# Redesigning a minibinder against a Trinickia DUF2844 protein

## The starting design

The target is a DUF2844 domain-containing protein from Trinickia, and the sequence used may represent just one domain of it. The binder is a helical miniprotein of 92 residues.

Target sequence: MRITRIAACAATVAFCFTSTAYAALGGSPSTPANLHPTASASVATQAGSGYSVNVTTFSDGLVVREYVANGAVFGVSWSGPSMPDLTVLFGSYYAPLQQGASDYRKANGGLSMVIVNQAGLVAQVGGRAGAFSGHAYLPNALPSGVAASAIQ

Starting binder sequence: SPVKKLLKELGFDEEGQKLLIQVMELVEEGDEYDVSAVNVSEEDLDKYFNQAEGLMKMLQFLFKNPNEPEFKLFKEVYDFFKEFYEDYKAAQ

Computed backbone of the complex, before any changes:
């Protein structure tokens, strides 16, 4: 048997999979309440060429887009007067995002915008009081024929 | 003042800067205060609190070390503003 705690924990792994706190990037679309719990939300799906887009519009004006192909989110974007929870949206990519942001600020200074390109993640995060925006994608997960510029 | 400089750098307009500073000074003075001492509409209060909430999320992301001076300074302002906001809502 291959191992491992996975084999020994088949039922436990099943319980872990029923725990739905998946990160949006690299996983399933986020739950709107986890992403921005202070506002109500509506979700619509838009079609793209070889992917779909979950568009979540929050009652405070925050809009979050999750770009989905092959059952997984390969890109995200947001804009509005508030911020989504980036730990929820980025999941396991949050640590490299934050490290890249720290590196960007050491090289460039400022509080209003960072650009990250490392660890299989490309991202831009910015904002000021009342005007927050950003986007990110996983270069190795872009569907065939889909340009990075599609994530907006 | 370093607080006003920071609030301006973070993009608060003049009214937001004045509100956050006024609230900080009011709440910092003691445990007992009257929310009506601040002349602000509920709509404006909600707007500026939403802006401050978004900035806390962004600054927590930008500042891995919570002891950095700019983060600590805004967090102090935010903590006072949040206390005021909650007391205002409870008084409605």
């Amino acid at each position: 048997m291959r191992i491992t705690r996975i084999a020994a924990c088949a039922a436990t792994v099943a319980f872990c999979f029923t725990s739905t706190a998946y990160a949006a990037l690299g996983g399933s679309p986020s739950t709107p309440a986890n992403l921005h719990p202070t506002a109500s939300a509506s979700v619509a799906t838009q079609a793209g060429s070889g992917y779909s887009v979950n568009v979540t519009t929050f009652s405070d004006g925050l809009v979050v887009r999750e770009y989905v192909a092959n059952g997984a989110v390969f890109g995200v974007s947001w804009s509005g007067p508030s911020m989504p929870d980036l730990t929820v949206l980025f999941g396991s990519y949050y640590a490299p995002l934050q490290q890249g942001a720290s590196d960007y600020r050491k090289a460039n200074g400022g509080l209003s915008m960072v650009i990250v390109n490392q660890a299989g993640l490309v991202a831009q995060v910015g904002g000021r009081a009342g005007a927050f925006s950003g986007h990110a994608y996983l270069p190795n997960a872009l569907p065939s024929g889909v340009a990075a510029s599609a994530i907006q | 003042s370093p607080v006003k400089k920071l609030l301006k750098e973070l993009g608060f307009d003049e009214e937001g800067q004045k509100l956050l500073i006024q609230v900080m000074e009011l709440v910092e003075e003691g445990d007992e205060y009257d929310v009506s001492a601040v002349n602000v509409s509920e709509e404006d209060l909600d707007k500026y609190f939403n802006q401050a909430e978004g900035l806390m999320k962004m600054l927590q992301f930008l500042f891995k070390n919570p002891n950095e001076p700019e983060f600590k300074l805004f967090k102090e302002v935010y903590d006072f503003f949040k206390e005021f906001y909650e007391d205002y809502k409870a008084a409605q």

Every structure and binding outcome here is a computer prediction, not a measurement.

The binder rests mainly on its third helix. There, Leu55 and Met58 cover the target's Phe132, and Phe61 sits in a largely hydrophobic pocket between a target helix and neighbouring strands. Binder Leu62 and Phe63 lie against the target's Arg105 and Leu111. From the first helix, Leu10 also meets target Leu111 and makes a backbone hydrogen bond with target Ala129.

Each design modifies the running best, initially this starting sequence, and is compared with it.

## Leu55Trp and Lys57Arg

The Leu55Trp and Lys57Arg variant is predicted to leave the binder about as able to bind the target. Tryptophan keeps leucine's contacts with target Ala129 and Phe132 and adds Leu111 and Arg128. Arginine preserves lysine's hydrogen bonds to target His36 and the Met83 backbone while reaching Pro84 and Asp85. The larger side chains touch more of the target without a net benefit, and neither is kept.

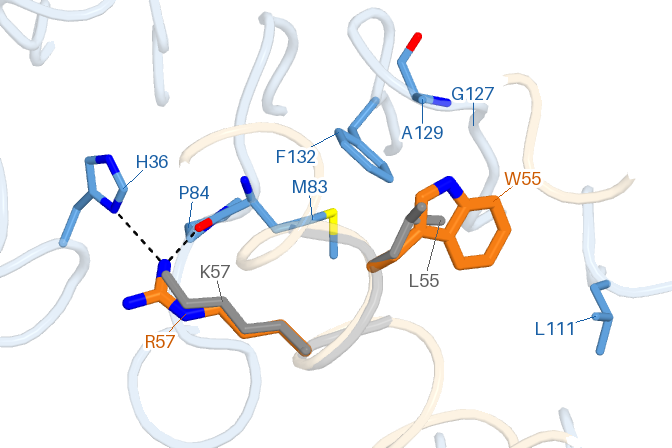
Leu55Trp and Lys57Arg near target His36, Met83, Ala129 and Phe132, with old side chains gray, new ones orange and target residues blue. These views use one predicted model apiece and draw its polar contacts as dashes; a bond that most other predictions lack is treated as absent in the text.

## Asn50Arg and Glu70Asn

On this prediction, Asn50Arg with Glu70Asn would make binding little different. In the third helix, arginine settles against target Asp60, Pro81 and Ser82, which asparagine only grazes, but forms no salt bridge with the aspartate. Position 70, in the fourth helix, skims target Leu111 either way. Both sites appear peripheral, and the running best stands.

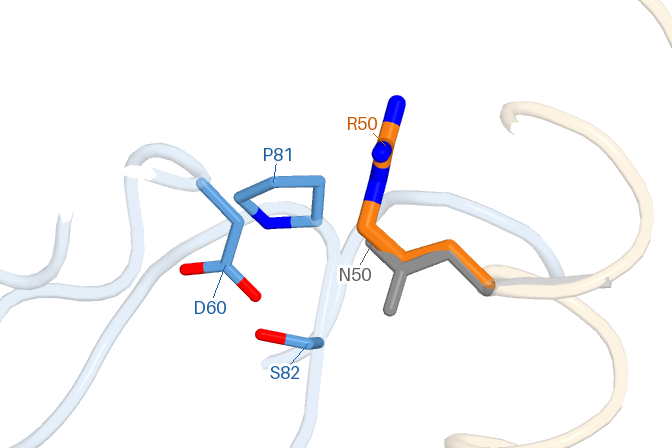
Asn50Arg beside target Asp60, Pro81 and Ser82.

## Leu55Tyr

Changing Leu55 to tyrosine loosens the binder's predicted hold on the target. Tyrosine retains target Ala129 and Phe132, adds Arg128, and hydrogen bonds to the backbone of Leu111 and Gly127. Meanwhile, binder Lys57 loses its bond to target His36. New hydrogen bonds need not repay the cost of taking polar groups out of water, though the contacts do not establish the cause here. The change is dropped.

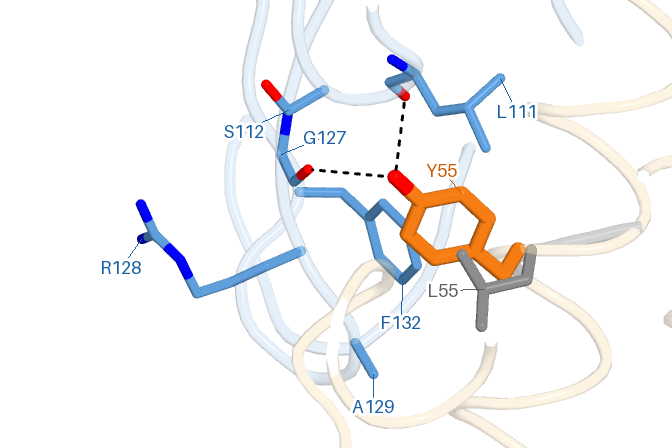
Leu55Tyr among target Leu111, Gly127, Arg128, Ala129 and Phe132.

## Gly54Ser and Leu55Met

Against the target, Gly54Ser with Leu55Met makes for a better predicted binder. Glycine scarcely reaches target Met83 and Phe132, whereas serine contacts both, adds Ser82 and hydrogen bonds to the Met83 backbone. Methionine keeps target Ala129 and Phe132 and extends to Arg128.

Serine may fill a small gap while flexible methionine adapts to the surface, but the credit cannot be divided between them. The bond from binder Lys57 to target His36 disappears here too, so it seems dispensable. This design becomes the running best.

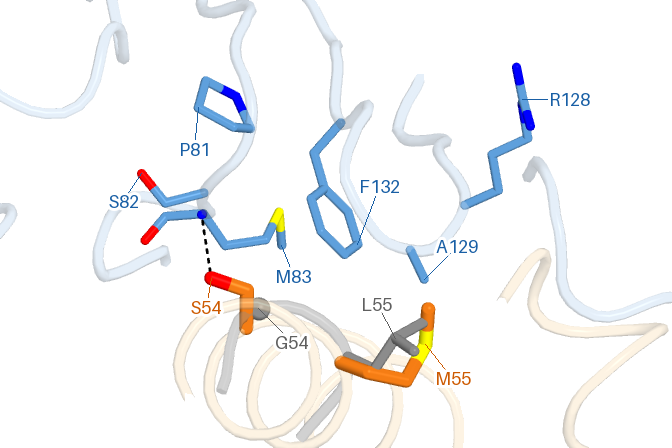
Gly54Ser and Leu55Met against target Ser82, Met83, Arg128, Ala129 and Phe132.

## Lys64Pro

With Lys64Pro, the modelled association with the target seems to hold. In the loop after the third helix, lysine touches target Gln98 and Ser102 and hydrogen bonds to Gln99. Proline keeps only Gln98. The lost bond is probably worth little, as is common where water competes for polar groups. Lys64 stays.

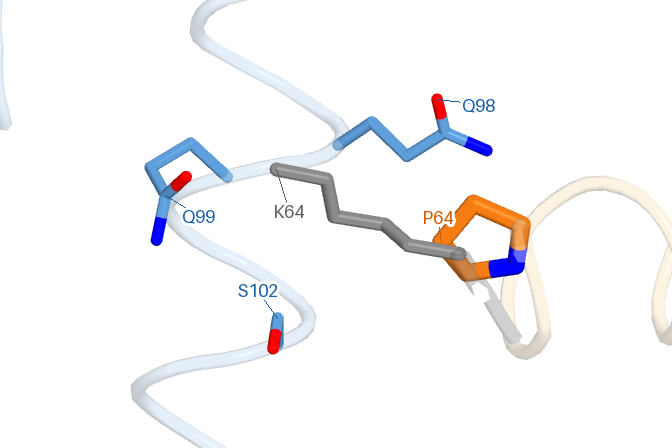
Lys64Pro beside target Gln98, Gln99 and Ser102.

## Gln60Phe and Phe63Tyr

The binder is changed by Gln60Phe and Phe63Tyr, and predicted binding is impaired. Position 60 still hydrogen bonds to target Gln98 through its backbone, and Tyr63 meets target Arg105 and Leu111 just as phenylalanine does. These unchanged contacts neither explain the decline nor show which change causes it. Both are discarded.

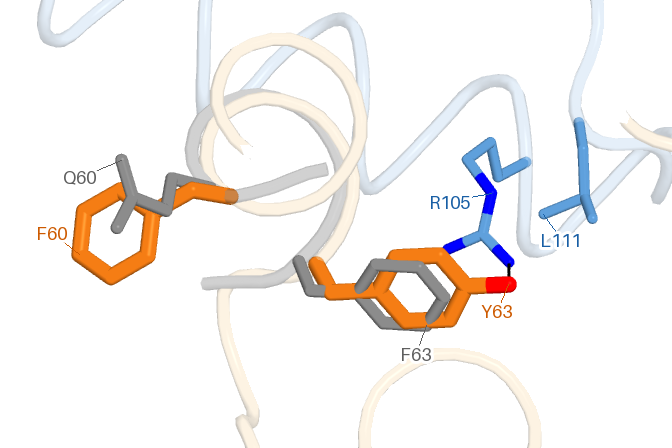
Gln60Phe and Phe63Tyr, shown with target Arg105 and Leu111.

## Leu10Tyr and Gly11Phe

The Leu10Tyr and Gly11Phe variant is expected to be far less able to bind the target. Tyr10 retains the contact with target Leu111 and the backbone bond to Ala129. Phe11 lies against Ala129, which glycine only brushes, and binder Phe12 gains target Ala131.

Added contact hardly accounts for so large a loss. Gly11 sits in the loop just past the first helix, where glycine often permits a turn that other residues strain. That is a plausible cause, although tyrosine may contribute. Neither change is kept.

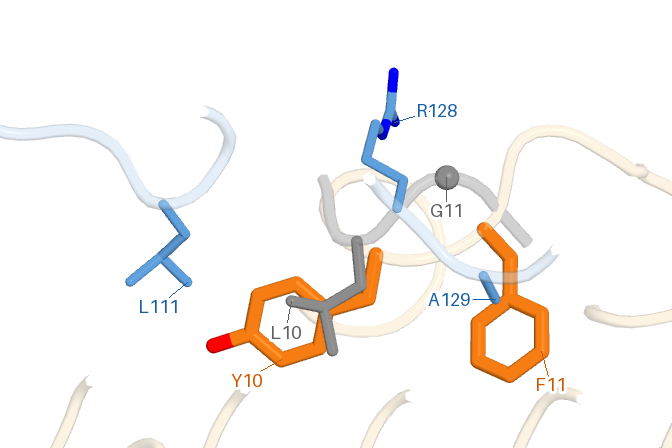
Leu10Tyr and Gly11Phe near target Leu111, Arg128 and Ala129.

## Leu62Trp and Phe63Ser

On this prediction, Leu62Trp with Phe63Ser would make binding weaker. Tryptophan keeps target Arg105, Leu111 and Val114 and adds Ala101, but the backbone bond to Arg105 is lost, as is that from binder Phe61 to target Gln98. Serine gives up phenylalanine's contacts with Arg105 and Leu111. Binder Glu70 now touches Leu111 and forms a salt bridge with Arg105, apparently without making up the difference. Crowding at 62 or lost cover at 63 could be responsible, and the pair is rejected.

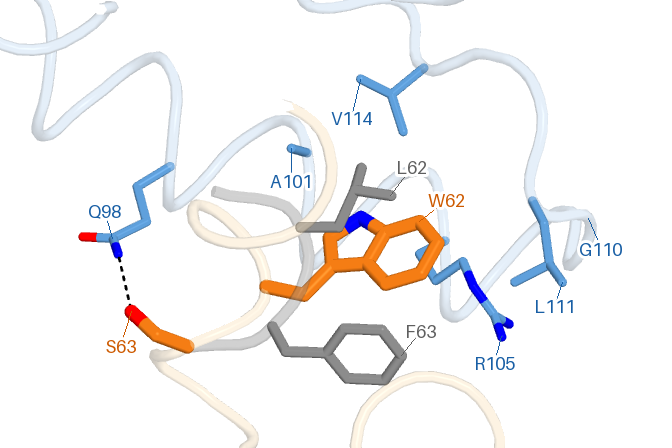
Leu62Trp and Phe63Ser among target Gln98, Ala101, Arg105, Leu111 and Val114.

## Phe63Gln

Changing Phe63 alone to glutamine gives a looser predicted hold on the target. Glutamine makes only glancing contact with target Arg105 and Leu111, although binder Glu70 again meets Leu111. A phenyl ring offers a flat, nonpolar face to both leucine and the long arginine side chain, and a polar amide probably cannot replace it. Phe63 remains.

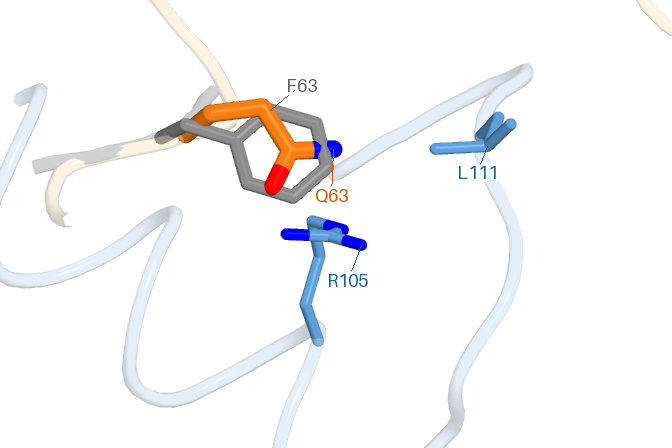
Phe63Gln beside target Arg105 and Leu111.

## Phe63Trp

Against the target, Phe63Trp makes for a worse binder in the model. Tryptophan still rests on target Arg105 and Leu111, so the contacts offer no explanation. Taken with the glutamine, serine and tyrosine variants, the result suggests that this site suits phenylalanine's particular size and lack of polarity. The running best is unchanged.

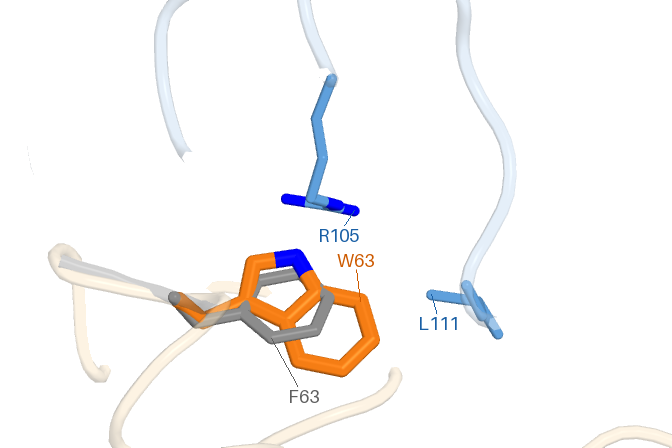
Phe63Trp against target Arg105 and Leu111.

## Leu6Ser and Glu9Ala

With Leu6Ser and Glu9Ala, the predicted association appears much the same. In the running best, both first-helix residues only skim target Leu111. Their smaller replacements make no lasting contact, and binder Leu10 also loses touch with Leu111. Side-chain contact along this edge seems to contribute little. The changes are not adopted.

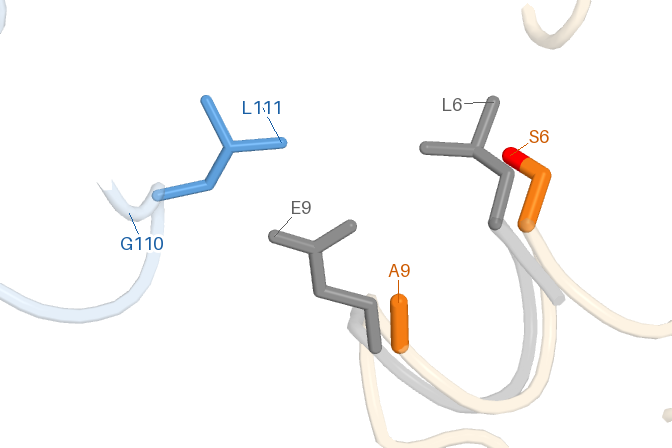
Leu6Ser and Glu9Ala near target Gly110 and Leu111.

## Gln60Arg

The binder is changed by Gln60Arg, with no clear net effect on predicted binding. Either residue hydrogen bonds to target Gln98 through its own backbone, an interaction that needs no particular side chain. One long polar residue apparently serves as well as another, and Gln60 stays.

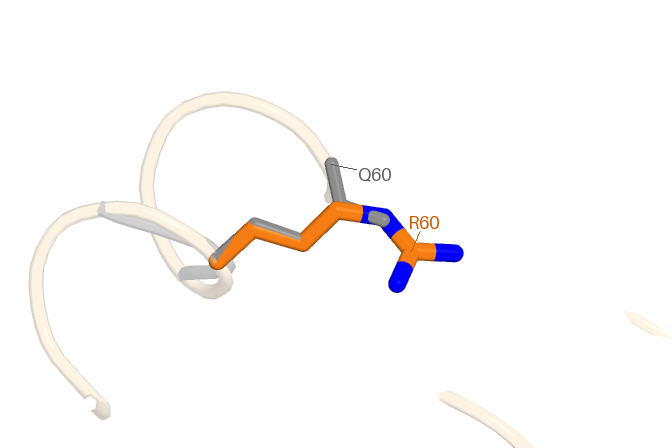
Gln60Arg, with no target residue close enough to be drawn.

## Leu10Met and Gly11Asn

The Leu10Met and Gly11Asn variant is predicted to be less able to bind the target. Methionine preserves the contact with target Leu111 and the backbone bond to Ala129, while asparagine rests on target Arg128, which glycine hardly reaches. Once more, replacing Gly11 adds contact yet accompanies a decline. This fits a need for glycine in the loop, although the pair cannot isolate it. Both changes are dropped.

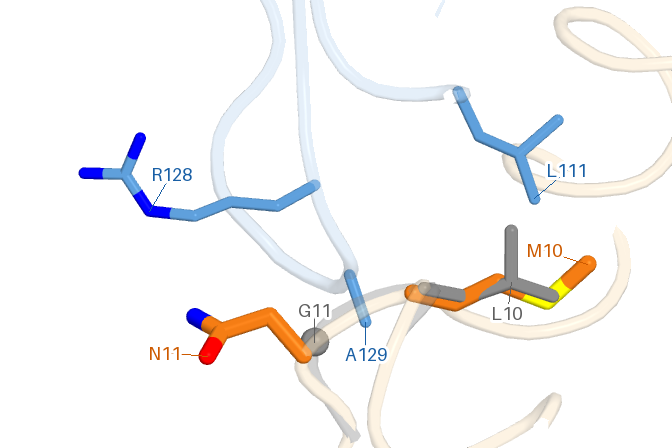
Leu10Met and Gly11Asn near target Leu111, Arg128 and Ala129, with the old binder laid onto the new pose.

## Met58Tyr

On this prediction, Met58Tyr would make binding stronger. At the centre of the third helix's binding face, tyrosine keeps methionine's contacts with target Met83, Val125, Gly126 and Phe132. It also reaches Leu111 and hydrogen bonds to its backbone. The ring probably lies well over the strand surface, where glycine leaves room, while the hydroxyl finds a polar partner.

The gain comes even though binder Ser54 and Lys57 lose their hydrogen bonds to the target's Met83 backbone. Tyr55 bonds to Leu111 too, with the opposite outcome, so placement seems to matter more than the bond alone. This design becomes the running best.

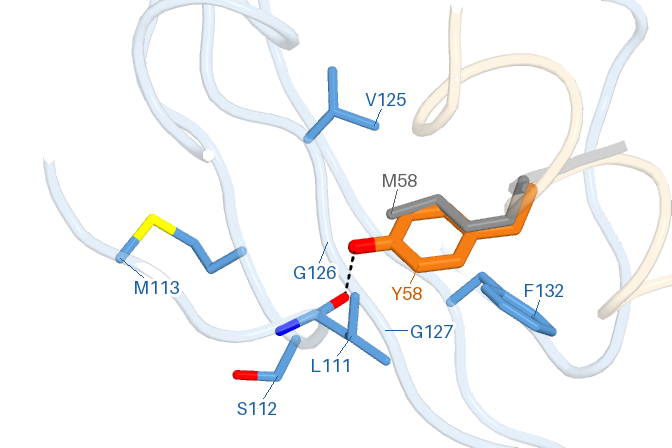
Met58Tyr among target Leu111, Val125, Gly126 and Phe132.

## Gln51Tyr and Phe61Leu

Making Gln51Tyr and Phe61Leu together leaves the predicted hold neither clearly tighter nor looser. Tyrosine meets target Ala129 and Gly130, as glutamine does. Leucine stays in the pocket against target Tyr94, Leu97, Gln98, Ala101 and Val125, but loses Leu86, Val114 and the backbone bond to Gln98. Binder Ser54 and Lys57 regain their bonds to target Met83. The pocket may accept a smaller hydrophobic residue, or gains elsewhere may mask a loss. Neither change is carried forward.

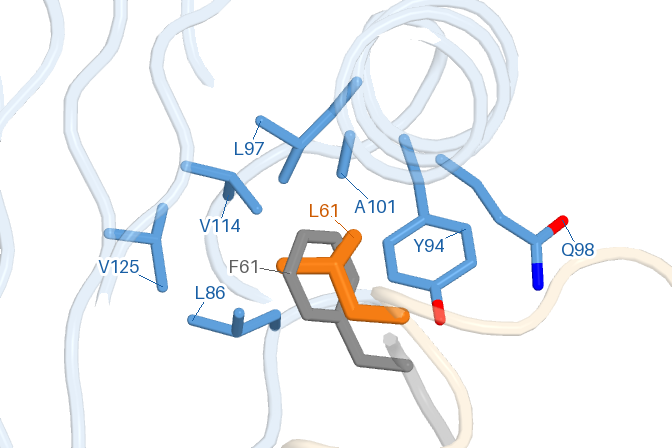
Phe61Leu among target Leu86, Tyr94, Leu97, Gln98, Ala101, Val114 and Val125.

## Ala37Ser

Against the target, Ala37Ser makes for an essentially unchanged binder in the model. Neither residue at this loop position has sustained contact with the target, so the added hydroxyl has no evident partner there. Ala37 is retained.

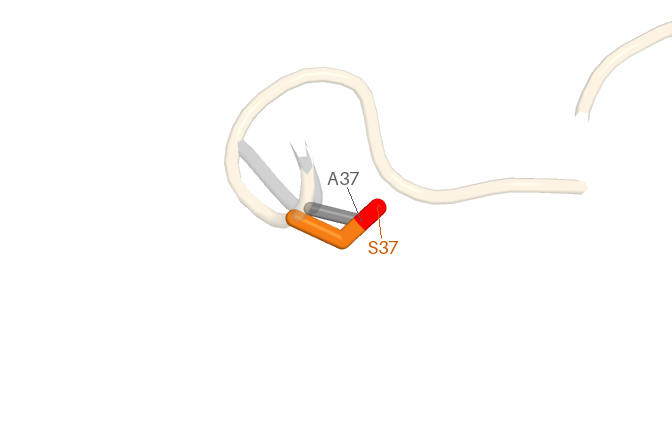
Ala37Ser, with no target residue near enough to appear.

## Leu10Met

With Leu10Met alone, the computed association seems to hold. Like leucine, methionine touches target Leu111 and makes the backbone bond to Ala129. This points to Gly11Asn as the likelier cause of the earlier pair's decline, with the caveat that the binder now carries Tyr58. Leu10 stays.

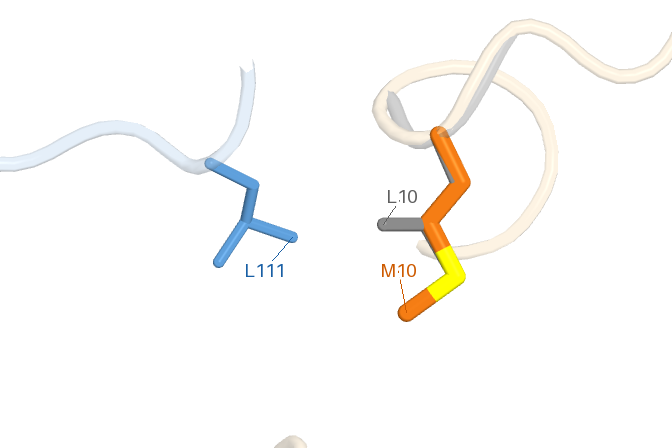
Leu10Met beside target Leu111, with the old binder laid onto the new pose.

## What this target wants from a binder

The best design overall carries Gly54Ser, Leu55Met and Met58Tyr. It is predicted to bind better than the starting design, and its interface is modelled with confidence.

Final binder sequence: SPVKKLLKELGFDEEGQKLLIQVMELVEEGDEYDVSAVNVSEEDLDKYFNQAESMMKYLQFLFKNPNEPEFKLFKEVYDFFKEFYEDYKAAQ

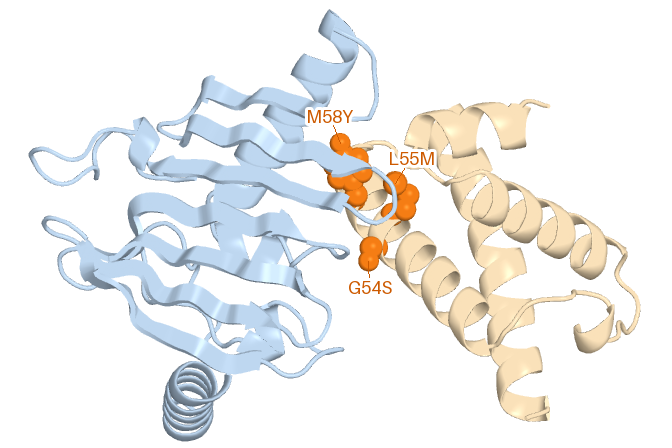
The final complex, with the target pale blue, the binder pale orange and side chains that differ from the start as orange spheres.

The predictions favor an interface carried by the binder's third helix and the following loop. They favor tyrosine at 58, spanning target Met83, Val125, Gly126 and Phe132 and bonding to the Leu111 backbone. Beside it, small polar serine at 54 and flexible methionine at 55 work as a pair around target Phe132.

Binder position 61 supplies a hydrophobic side chain to the pocket lined by target Tyr94, Leu97 and Val125, with phenylalanine reaching more of it than leucine. Leu62 and Phe63 cover target Arg105 and Leu111, and every design that replaces Phe63 fares worse. At the first helix, the predictions favor leucine or methionine at 10, with its backbone bond to target Ala129, followed by glycine at 11.

Peripheral binder positions such as 6, 9, 37, 50, 64 and 70 appear tolerant but offer no gain in the variants tried. The predictions argue against tyrosine at 55, against polar or larger residues at 63 and, less directly, against replacing Gly11. They also caution against adding bulk simply to touch more of the target.